Designing a minibinder for the putative magnesium-dependent phosphatase YER134C

The target was the putative magnesium-dependent phosphatase YER134C from Saccharomycetales.

Target sequence: MTGYPDVAAFDLDYTIWPCYCDTHLHGPFKPVKSSNGEVLTIICRDGYELTIYKDIPRILGDLKDNGVKLMTASRTWAPEIAQEILKIFKVKYAGVVTPLANLFDEFQWGERSKIGHLRDGLKDLYNTSDLKSKKICLFDDESRNKEVEKYGVKFVYVRDPENGPSWKLYQDYLSGKV

Starting binder: MLDLPIDPELLADYLAERRARRRLEGPAREALDEQLARFFRPREGTTPAERARQRRLHRQMREVADDEYQREEARRRQ

Modelled complex:
Amino acid sequence: MTGYPDVAAFDLDYTIWPCYCDTHLHGPFKPVKSSNGEVLTIICRDGYELTIYKDIPRILGDLKDNGVKLMTASRTWAPEIAQEILKIFKVKYAGVVTPLANLFDEFQWGERSKIGHLRDGLKDLYNTSDLKSKKICLFDDESRNKEVEKYGVKFVYVRDPENGPSWKLYQDYLSGKV
Amino acid sequence: MLDLPIDPELLADYLAERRARRRLEGPAREALDEQLARFFRPREGTTPAERARQRRLHRQMREVADDEYQREEARRRQ
Repeated sequence: MTGYPDVAAFDLDYTIWPCYCDTHLHGPFKPVKSSNGEVLTIICRDGYELTIYKDIPRILGDLKDNGVKLMTASRTWAPEIAQEILKIFKVKYAGVVTPLANLFDEFQWGERSKIGHLRDGLKDLYNTSDLKSKKICLFDDESRNKEVEKYGVKFVYVRDPENGPSWKLYQDYLSGKV
Repeated sequence: MLDLPIDPELLADYLAERRARRRLEGPAREALDEQLARFFRPREGTTPAERARQRRLHRQMREVADDEYQREEARRRQ
């Protein structure tokens, strides 16, 4: 039985939010505060509204509750936009509303391969670049990134750009069904 | 490489602008980012099927640009 990984890496575009942040989003960004203080939606220039995928807070929270190190792995050419909106989005975790960025232990981004992102992130987290030394998964919406499996990383394919990773997909990963 | 037909002139323009963006900073980069957005703006009245097609086209264009960049980076490291 599989269970929890040591590290869960997440793509950002079409994995955390339903857009390409470097292309579709233009600041300034305004938070839309919900009644419980969460910020799950932001308003961009020209009134475009962006909402993070509905199951993301629950998935990230469960991983963090189980001691999993969370990292980003994004090819975005505008990491400054990703950094900004990760700080503006706020989710409830452990009874506290906190910036989405605070759930992550490591940030890797920029125009290079996911293998490069994962190696650099693992070096920062564990002082090793050996991807086979830890149980690692990557949630990502692009099938070309399945290549990470050659290096011992489990690719969890996010096939639904409307809804992102679902709780069911996540449970299927944990149970070994995917 | 491309599963869906893309206007070759449109693709060439996009690739050239992605390359130029990597060399720019500050206001010039911001202006180019505004121009780059035109390649990906959704059309009014888009149905779910049309949105899915646009996402595939956008992904293909981005994949070509990313692949070009990675080949250039690999050459620099040799």

All structures and effects described here came from a structure prediction model, and no binding was measured.

The first candidate combined two binder changes, L36->I in helix 2 and Y69->H in helix 3. L36 had only grazed target T23 and W77, while Y69 had rested against target E111. The pair was predicted to be beneficial and became the baseline. I36 brushed W77 and H69 still lay against E111, so the contacts offered little explanation for the gain.

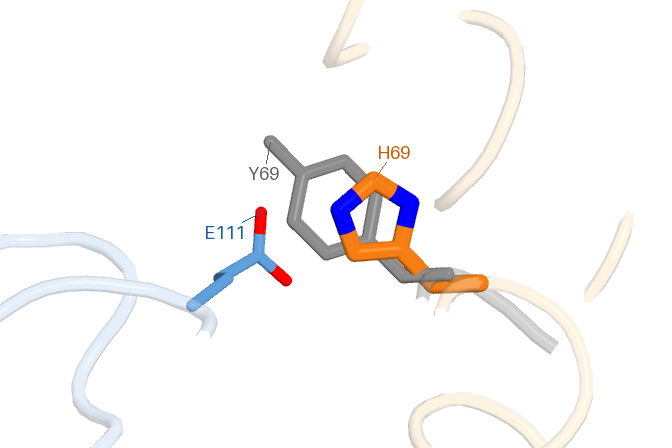
Y69->H beside target E111, with the old side chain in gray, the new one in orange and target residues in blue. The close-ups each come from a single predicted structure, whose polar contacts are dashed; the discussion ignores those that don't recur across predictions.

The second candidate made the change H69->Y, reversing the swap next to target E111. This was predicted to be neutral, and the baseline kept H69. Tyrosine packed against E111 as histidine had. Either ring seemed to serve, which pointed to I36 as the source of the earlier gain.

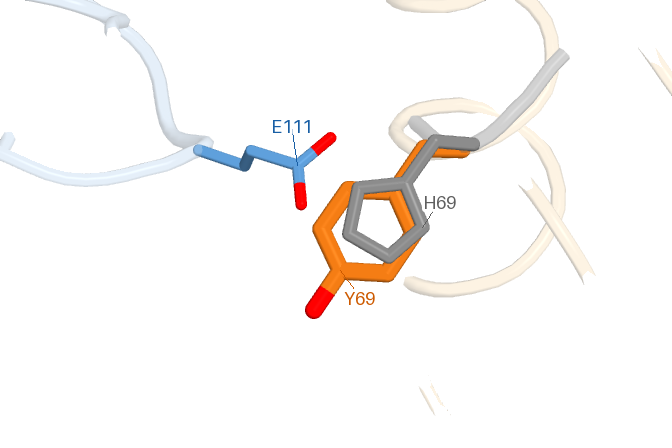
H69->Y next to target E111.

Next came P48->R in helix 3, where the proline had no stable contact with the target. The model predicted a beneficial effect, and R48 joined the baseline. The arginine formed a salt bridge with target D160 and packed against target E162, while binder R21 and R29 gained salt bridges to target E80. A long, positive side chain probably suited this acidic loop, which proline was too short to reach.

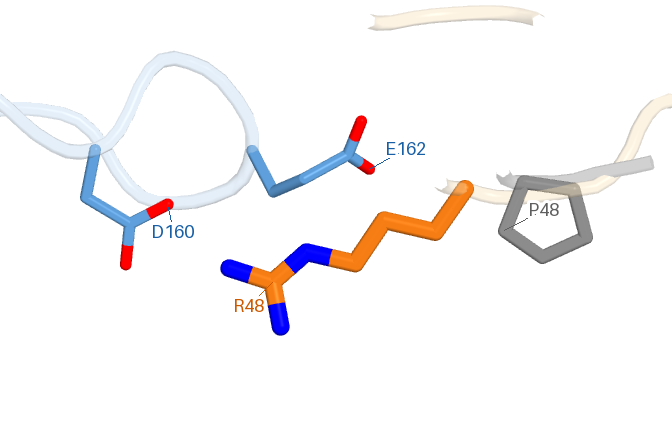
P48->R with target D160 and E162.

R41->H altered the loop between helices 2 and 3. R41 had hydrogen bonded to the backbone of target H24, packed against target H24 and Y48, and formed a salt bridge with target D46. The change was predicted to be deleterious and was dropped. H41 held no lasting contact, and the bridges from binder R21 and R29 to target E80 disappeared too. Histidine, shorter and mostly uncharged, apparently could not do the arginine's several jobs.

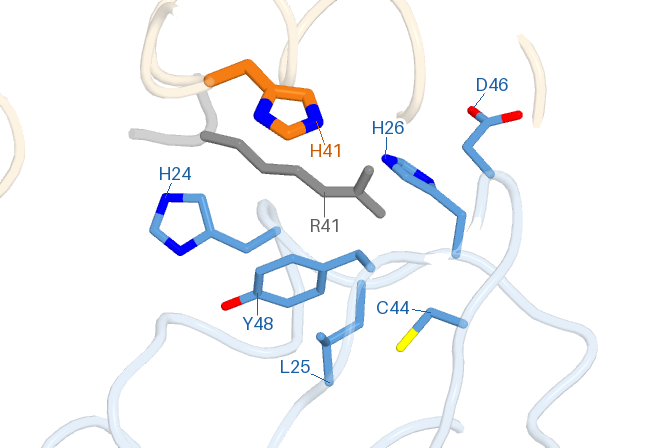
R41->H among target residues including H24, D46 and Y48.

The fifth candidate paired R18->V in helix 1 with H69->Y. R18 had lain against target W77 and bridged to target E111, which H69 also touched. Together the changes were predicted to be beneficial, and both were carried forward. V18 kept the W77 contact without the salt bridge, Y69 packed against E111, and binder D66 gained a bridge to target R75. Since the swap at 69 had been neutral earlier, valine was the likelier contributor, perhaps because a compact hydrophobic group suited the tryptophan ring.

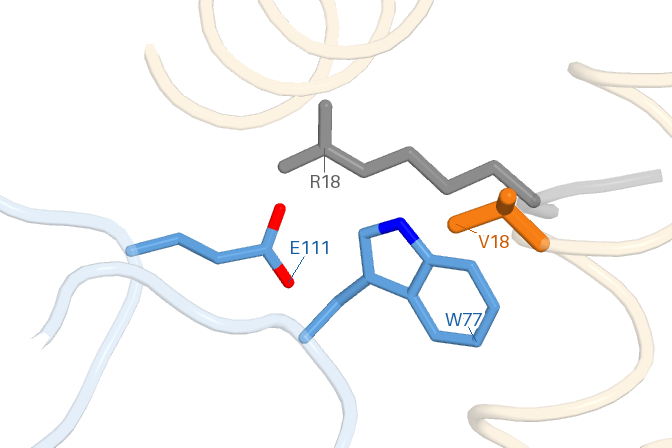
R18->V with target W77 and E111.

I36->L was then tried on its own, at a point when I36 was packing against both target T23 and W77. It came out as deleterious in the prediction, so isoleucine stayed. L36 only skimmed target D22 and T23. Some contacts with T23 appeared elsewhere, but binder Y14 lost its hydrogen bond to W77 and binder D66 its bridge to target R75. The two side chains are the same size, so isoleucine's branching near the backbone probably made the better fit.

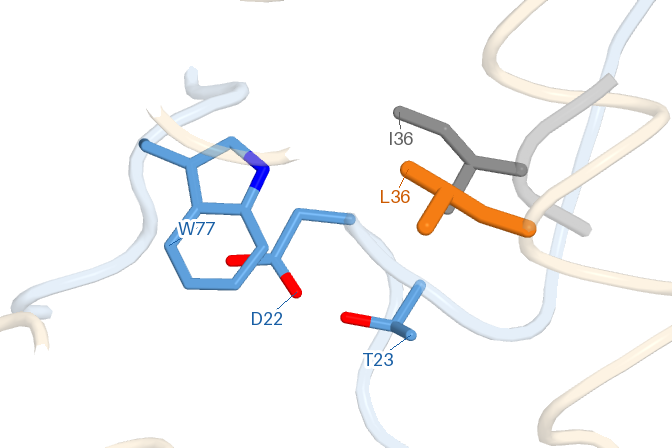
I36->L near target D22, T23 and W77.

P42->S replaced a proline in the binder's loop that had rested on target H24. The predicted effect was strongly deleterious, and the baseline was unchanged. S42 made no persistent contact, and binder E34 lost its salt bridge to target R45 and sat near the like-charged target D46. Proline may have both supplied a packing surface and stiffened the loop, and a small, flexible serine would do neither well.

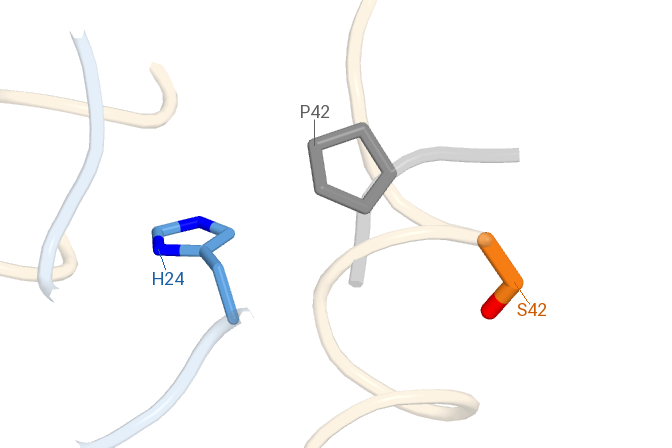
P42->S beside target H24.

Another candidate combined I36->L with E63->K in helix 3. I36 had contacted target T23 and W77, and E63 had packed against target R144 while lying near the like-charged target E142. The combination was predicted to be strongly deleterious and was discarded. The binder shifted, leaving L36 on W77 and K63 just grazing target Y20, D141 and E142. Leucine alone had cost less, so the lysine probably added to the damage. Any relief from repulsion by E142 may have been outweighed by putting a positive charge near R144.

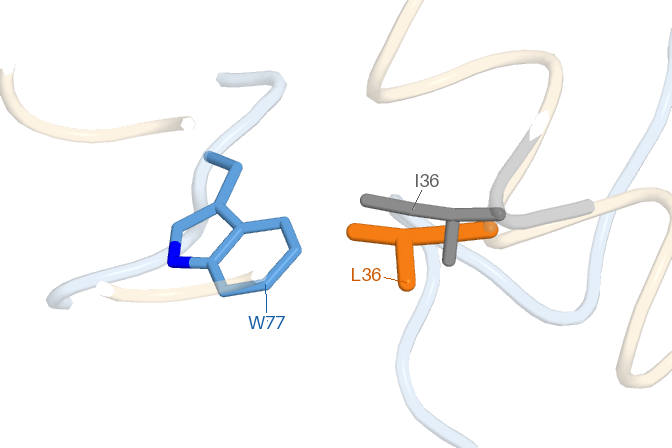
I36->L near target W77, with the old binder laid onto the new pose.

R22->E in helix 1 was tested with E34->H in helix 2. R22 had formed a salt bridge with target E111, while E34 had bridged to target R45 and packed against target H26. This candidate was predicted to be strongly deleterious and was not kept. The model could not place the binder with confidence, so no new contacts could be read. Losing two charge pairs and setting a glutamate opposite E111 was a plausible cause, though the changes could not be separated.

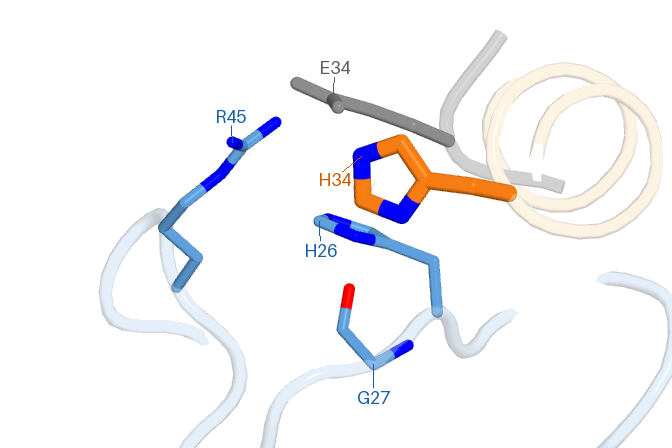
E34->H near target H26, G27 and R45, with the variant laid onto the earlier design's pose.

The tenth candidate carried R22->S and A65->K. R22 had paired with target E111, which A65 in helix 3 had only brushed. The prediction was strongly deleterious, and neither change was adopted. No reliable binding pose emerged. Serine could not have kept the salt bridge, and a lysine added elsewhere evidently did not rescue the design, although it might also have done harm of its own.

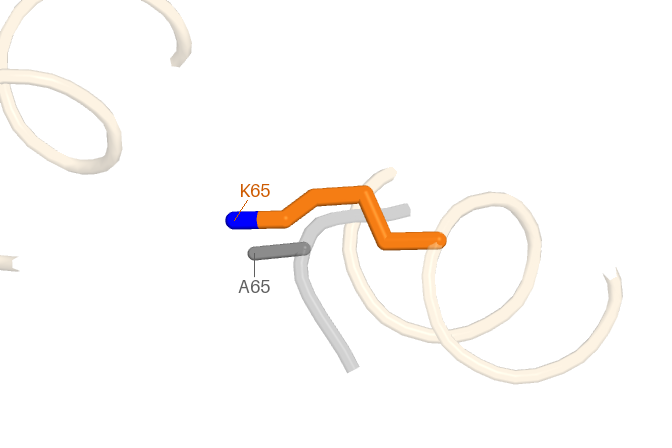
A65->K with the variant laid onto the earlier design's pose and no target residue close enough to be drawn.

R22->I was then combined with R59->F in helix 3. Besides the R22 bridge to target E111, this involved the packing of R59 against target Y20. These changes were predicted to be strongly deleterious and were rejected. The binder's placement was again uncertain. Acidic, small polar and hydrophobic replacements for R22 had now all fared badly, suggesting that its positive charge mattered, but each had come with a second change, so this remained an inference.

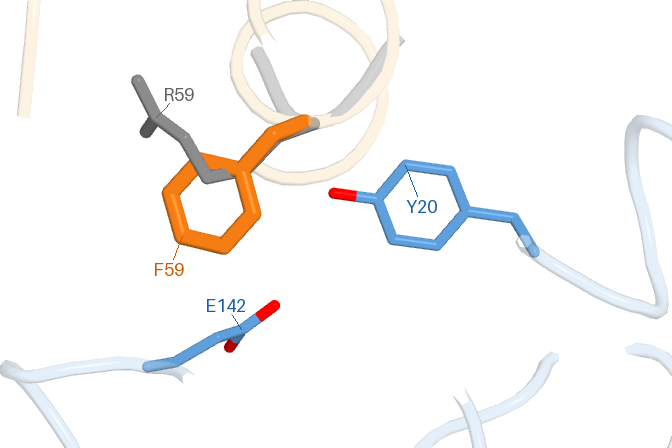
R59->F near target Y20 and E142, with the variant laid onto the earlier design's pose.

E34->Q was a single change at the glutamate that lay against target H26 and paired with target R45. It was predicted to be strongly deleterious, and E34 was retained. Q34 still packed against H26 but lost the salt bridge, and although binder E30 picked up R45, binder A37 lost contact with target H24. Glutamine has nearly the same shape as glutamate, so the negative charge at this particular position was probably what counted.

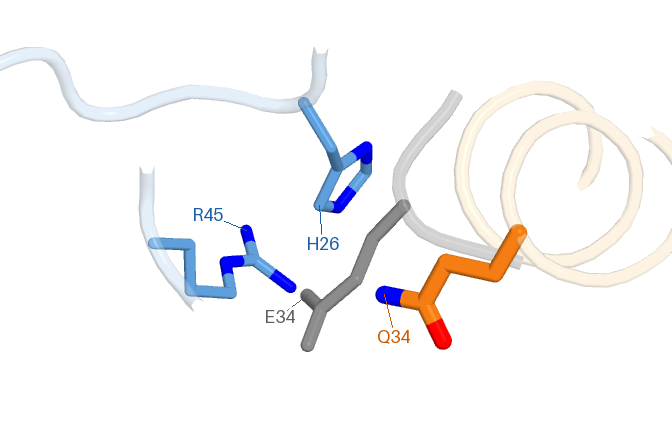
E34->Q with target H26 and R45.

The next candidate joined I36->L to R51->E in helix 3. I36 had packed against target T23 and W77, and R51 had formed a salt bridge with target E162. The model predicted the pair to be strongly deleterious, so the baseline stood. In a shifted pose, L36 scarcely reached T23 and E51 had no stable partner. The loss exceeded that from leucine alone, consistent with a glutamate being repelled by the acidic loop around target D160 and E162.

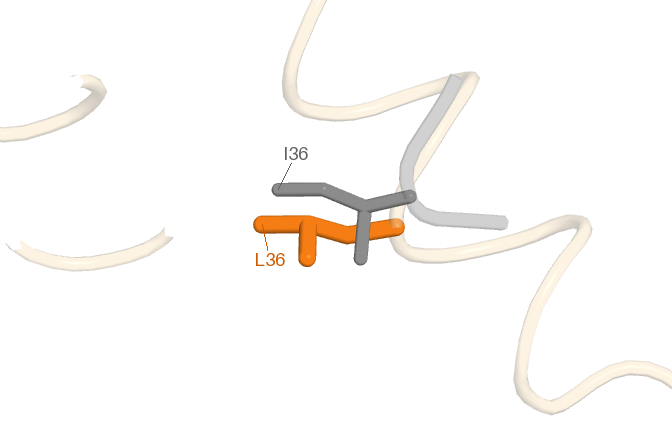
I36->L with the old binder laid onto the new pose and no target residue close enough to be drawn.

R48->Q and Y69->N changed opposite ends of helix 3, where R48 had rested against target E162 and Y69 against target E111. The result was predicted to be strongly deleterious, and both were discarded. The binder took a different pose, with Q48 lightly touching target D46, G47 and Y48, and N69 holding no regular contact. Removing a charge at one end and a ring at the other may have loosened the helix's hold, but neither change could be blamed individually.

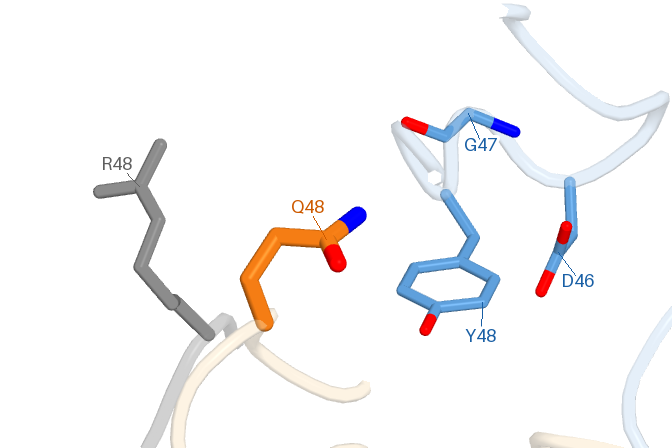
R48->Q near target D46, G47 and Y48, with the old binder laid onto the new pose.

R55->E reversed a charge in helix 3, where the arginine had packed against target Y14, Y20 and P161. On its own it was predicted to be strongly deleterious, and R55 stayed. The model found no convincing pose. Arginine's long chain and flat, positive tip suit aromatic rings, whereas a glutamate would probably have packed less well and been repelled by nearby target E162.

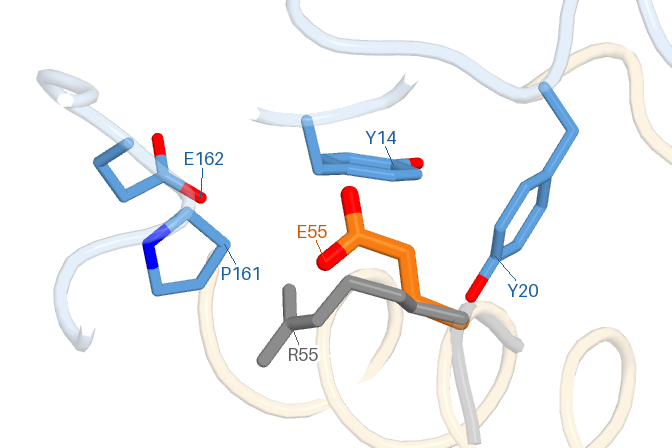
R55->E near target Y14, Y20, P161 and E162, with the variant laid onto the earlier design's pose.

E17->S changed a residue in helix 1 that had no consistent contact with the target. The change was predicted to be beneficial and entered the baseline. S17 made no steady contact either, so the contacts did not explain the gain. An indirect effect on helix 1 or on the binder's overall charge was possible.

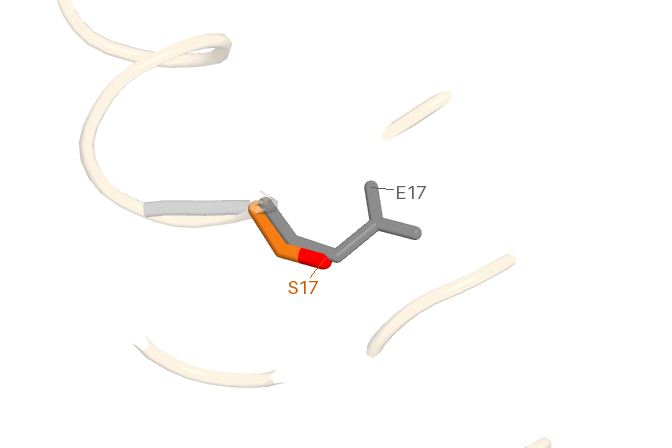
E17->S, with no target residue close enough to be drawn.

E34->K was tested alongside R41->H. E34 had touched target H26 and bridged to target R45, while R41 had engaged target H24, D46 and Y48. The prediction for the pair was strongly deleterious, and neither was kept. K34 placed a positive charge near R45, H41 packed only against H26, and binder Y14 lost contacts with target T23 and W77. Both positions had already proved sensitive to single changes, so the loss of both salt bridges probably contributed.

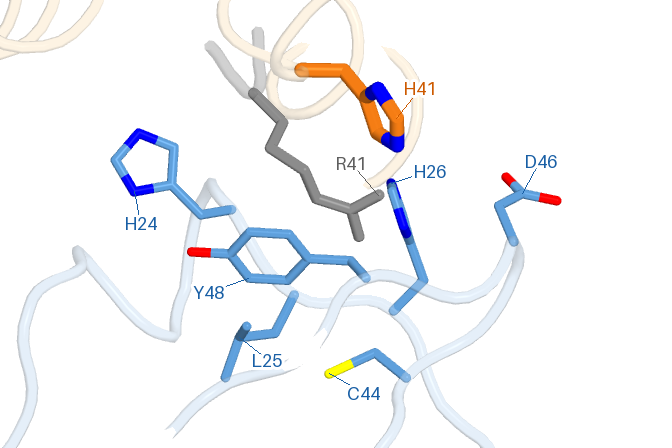
R41->H near target residues including H24, H26, D46 and Y48.

A37->F enlarged a helix 2 residue that had nestled against target H24, L25 and H26. It was predicted to be deleterious, and the alanine remained. F37 kept those contacts and also reached target R45, but binder R38 came close to that like-charged residue and binder Y14 lost contacts with target T23 and W77. The bulky ring probably disturbed a close fit, costing more than its extra contact was worth.

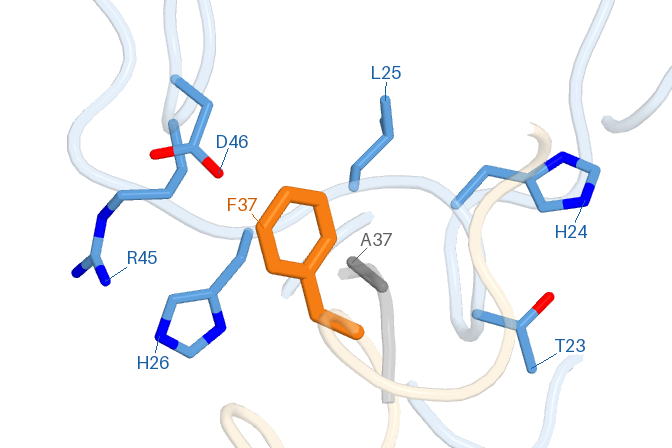
A37->F among target residues including H24, L25, H26 and R45.

The best design overall was the sixteenth candidate, which differed from the start by E17->S, R18->V, L36->I and P48->R. It was predicted to be a large improvement on the start, with a confidently modelled interface.

Final binder: MLDLPIDPELLADYLASVRARRRLEGPAREALDEQIARFFRPREGTTRAERARQRRLHRQMREVADDEYQREEARRRQ

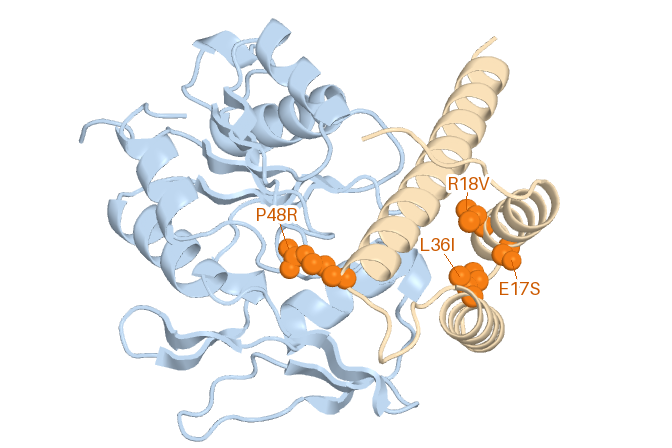
The final complex, with the target in pale blue, the binder in pale orange and the side chains that differ from the start as orange spheres.

For a binder to this target, the predictions favored compact hydrophobic side chains around target W77 and T23: isoleucine rather than leucine at binder position 36, and probably valine at 18. Along target H24 to H26, they favored a small alanine at binder 37 and a proline at 42, with arginine at 41 reaching target D46 and glutamate at 34 pairing with target R45.

The target's acidic patches favored positive partners. These were binder R48, R51 and R55 around the loop from target D160 to E162, and probably binder R22 opposite target E111, although R22 and R51 were never changed alone. Binder R21 and R29 also paired with target E80, and binder R62 with target D13, D22 and E142, but those positions went untested. Either tyrosine or histidine served at binder 69, and serine was preferred to glutamate at 17 for reasons that stayed unclear.

The predictions argued against removing the charge at binder 34, shortening the arginine at 41, putting serine at 42 or adding bulk at 37. They also disfavored an acid at 55, and probably an acid at 51 or a lysine at 63. Positive charge appeared useful only where the neighboring target residues suited it.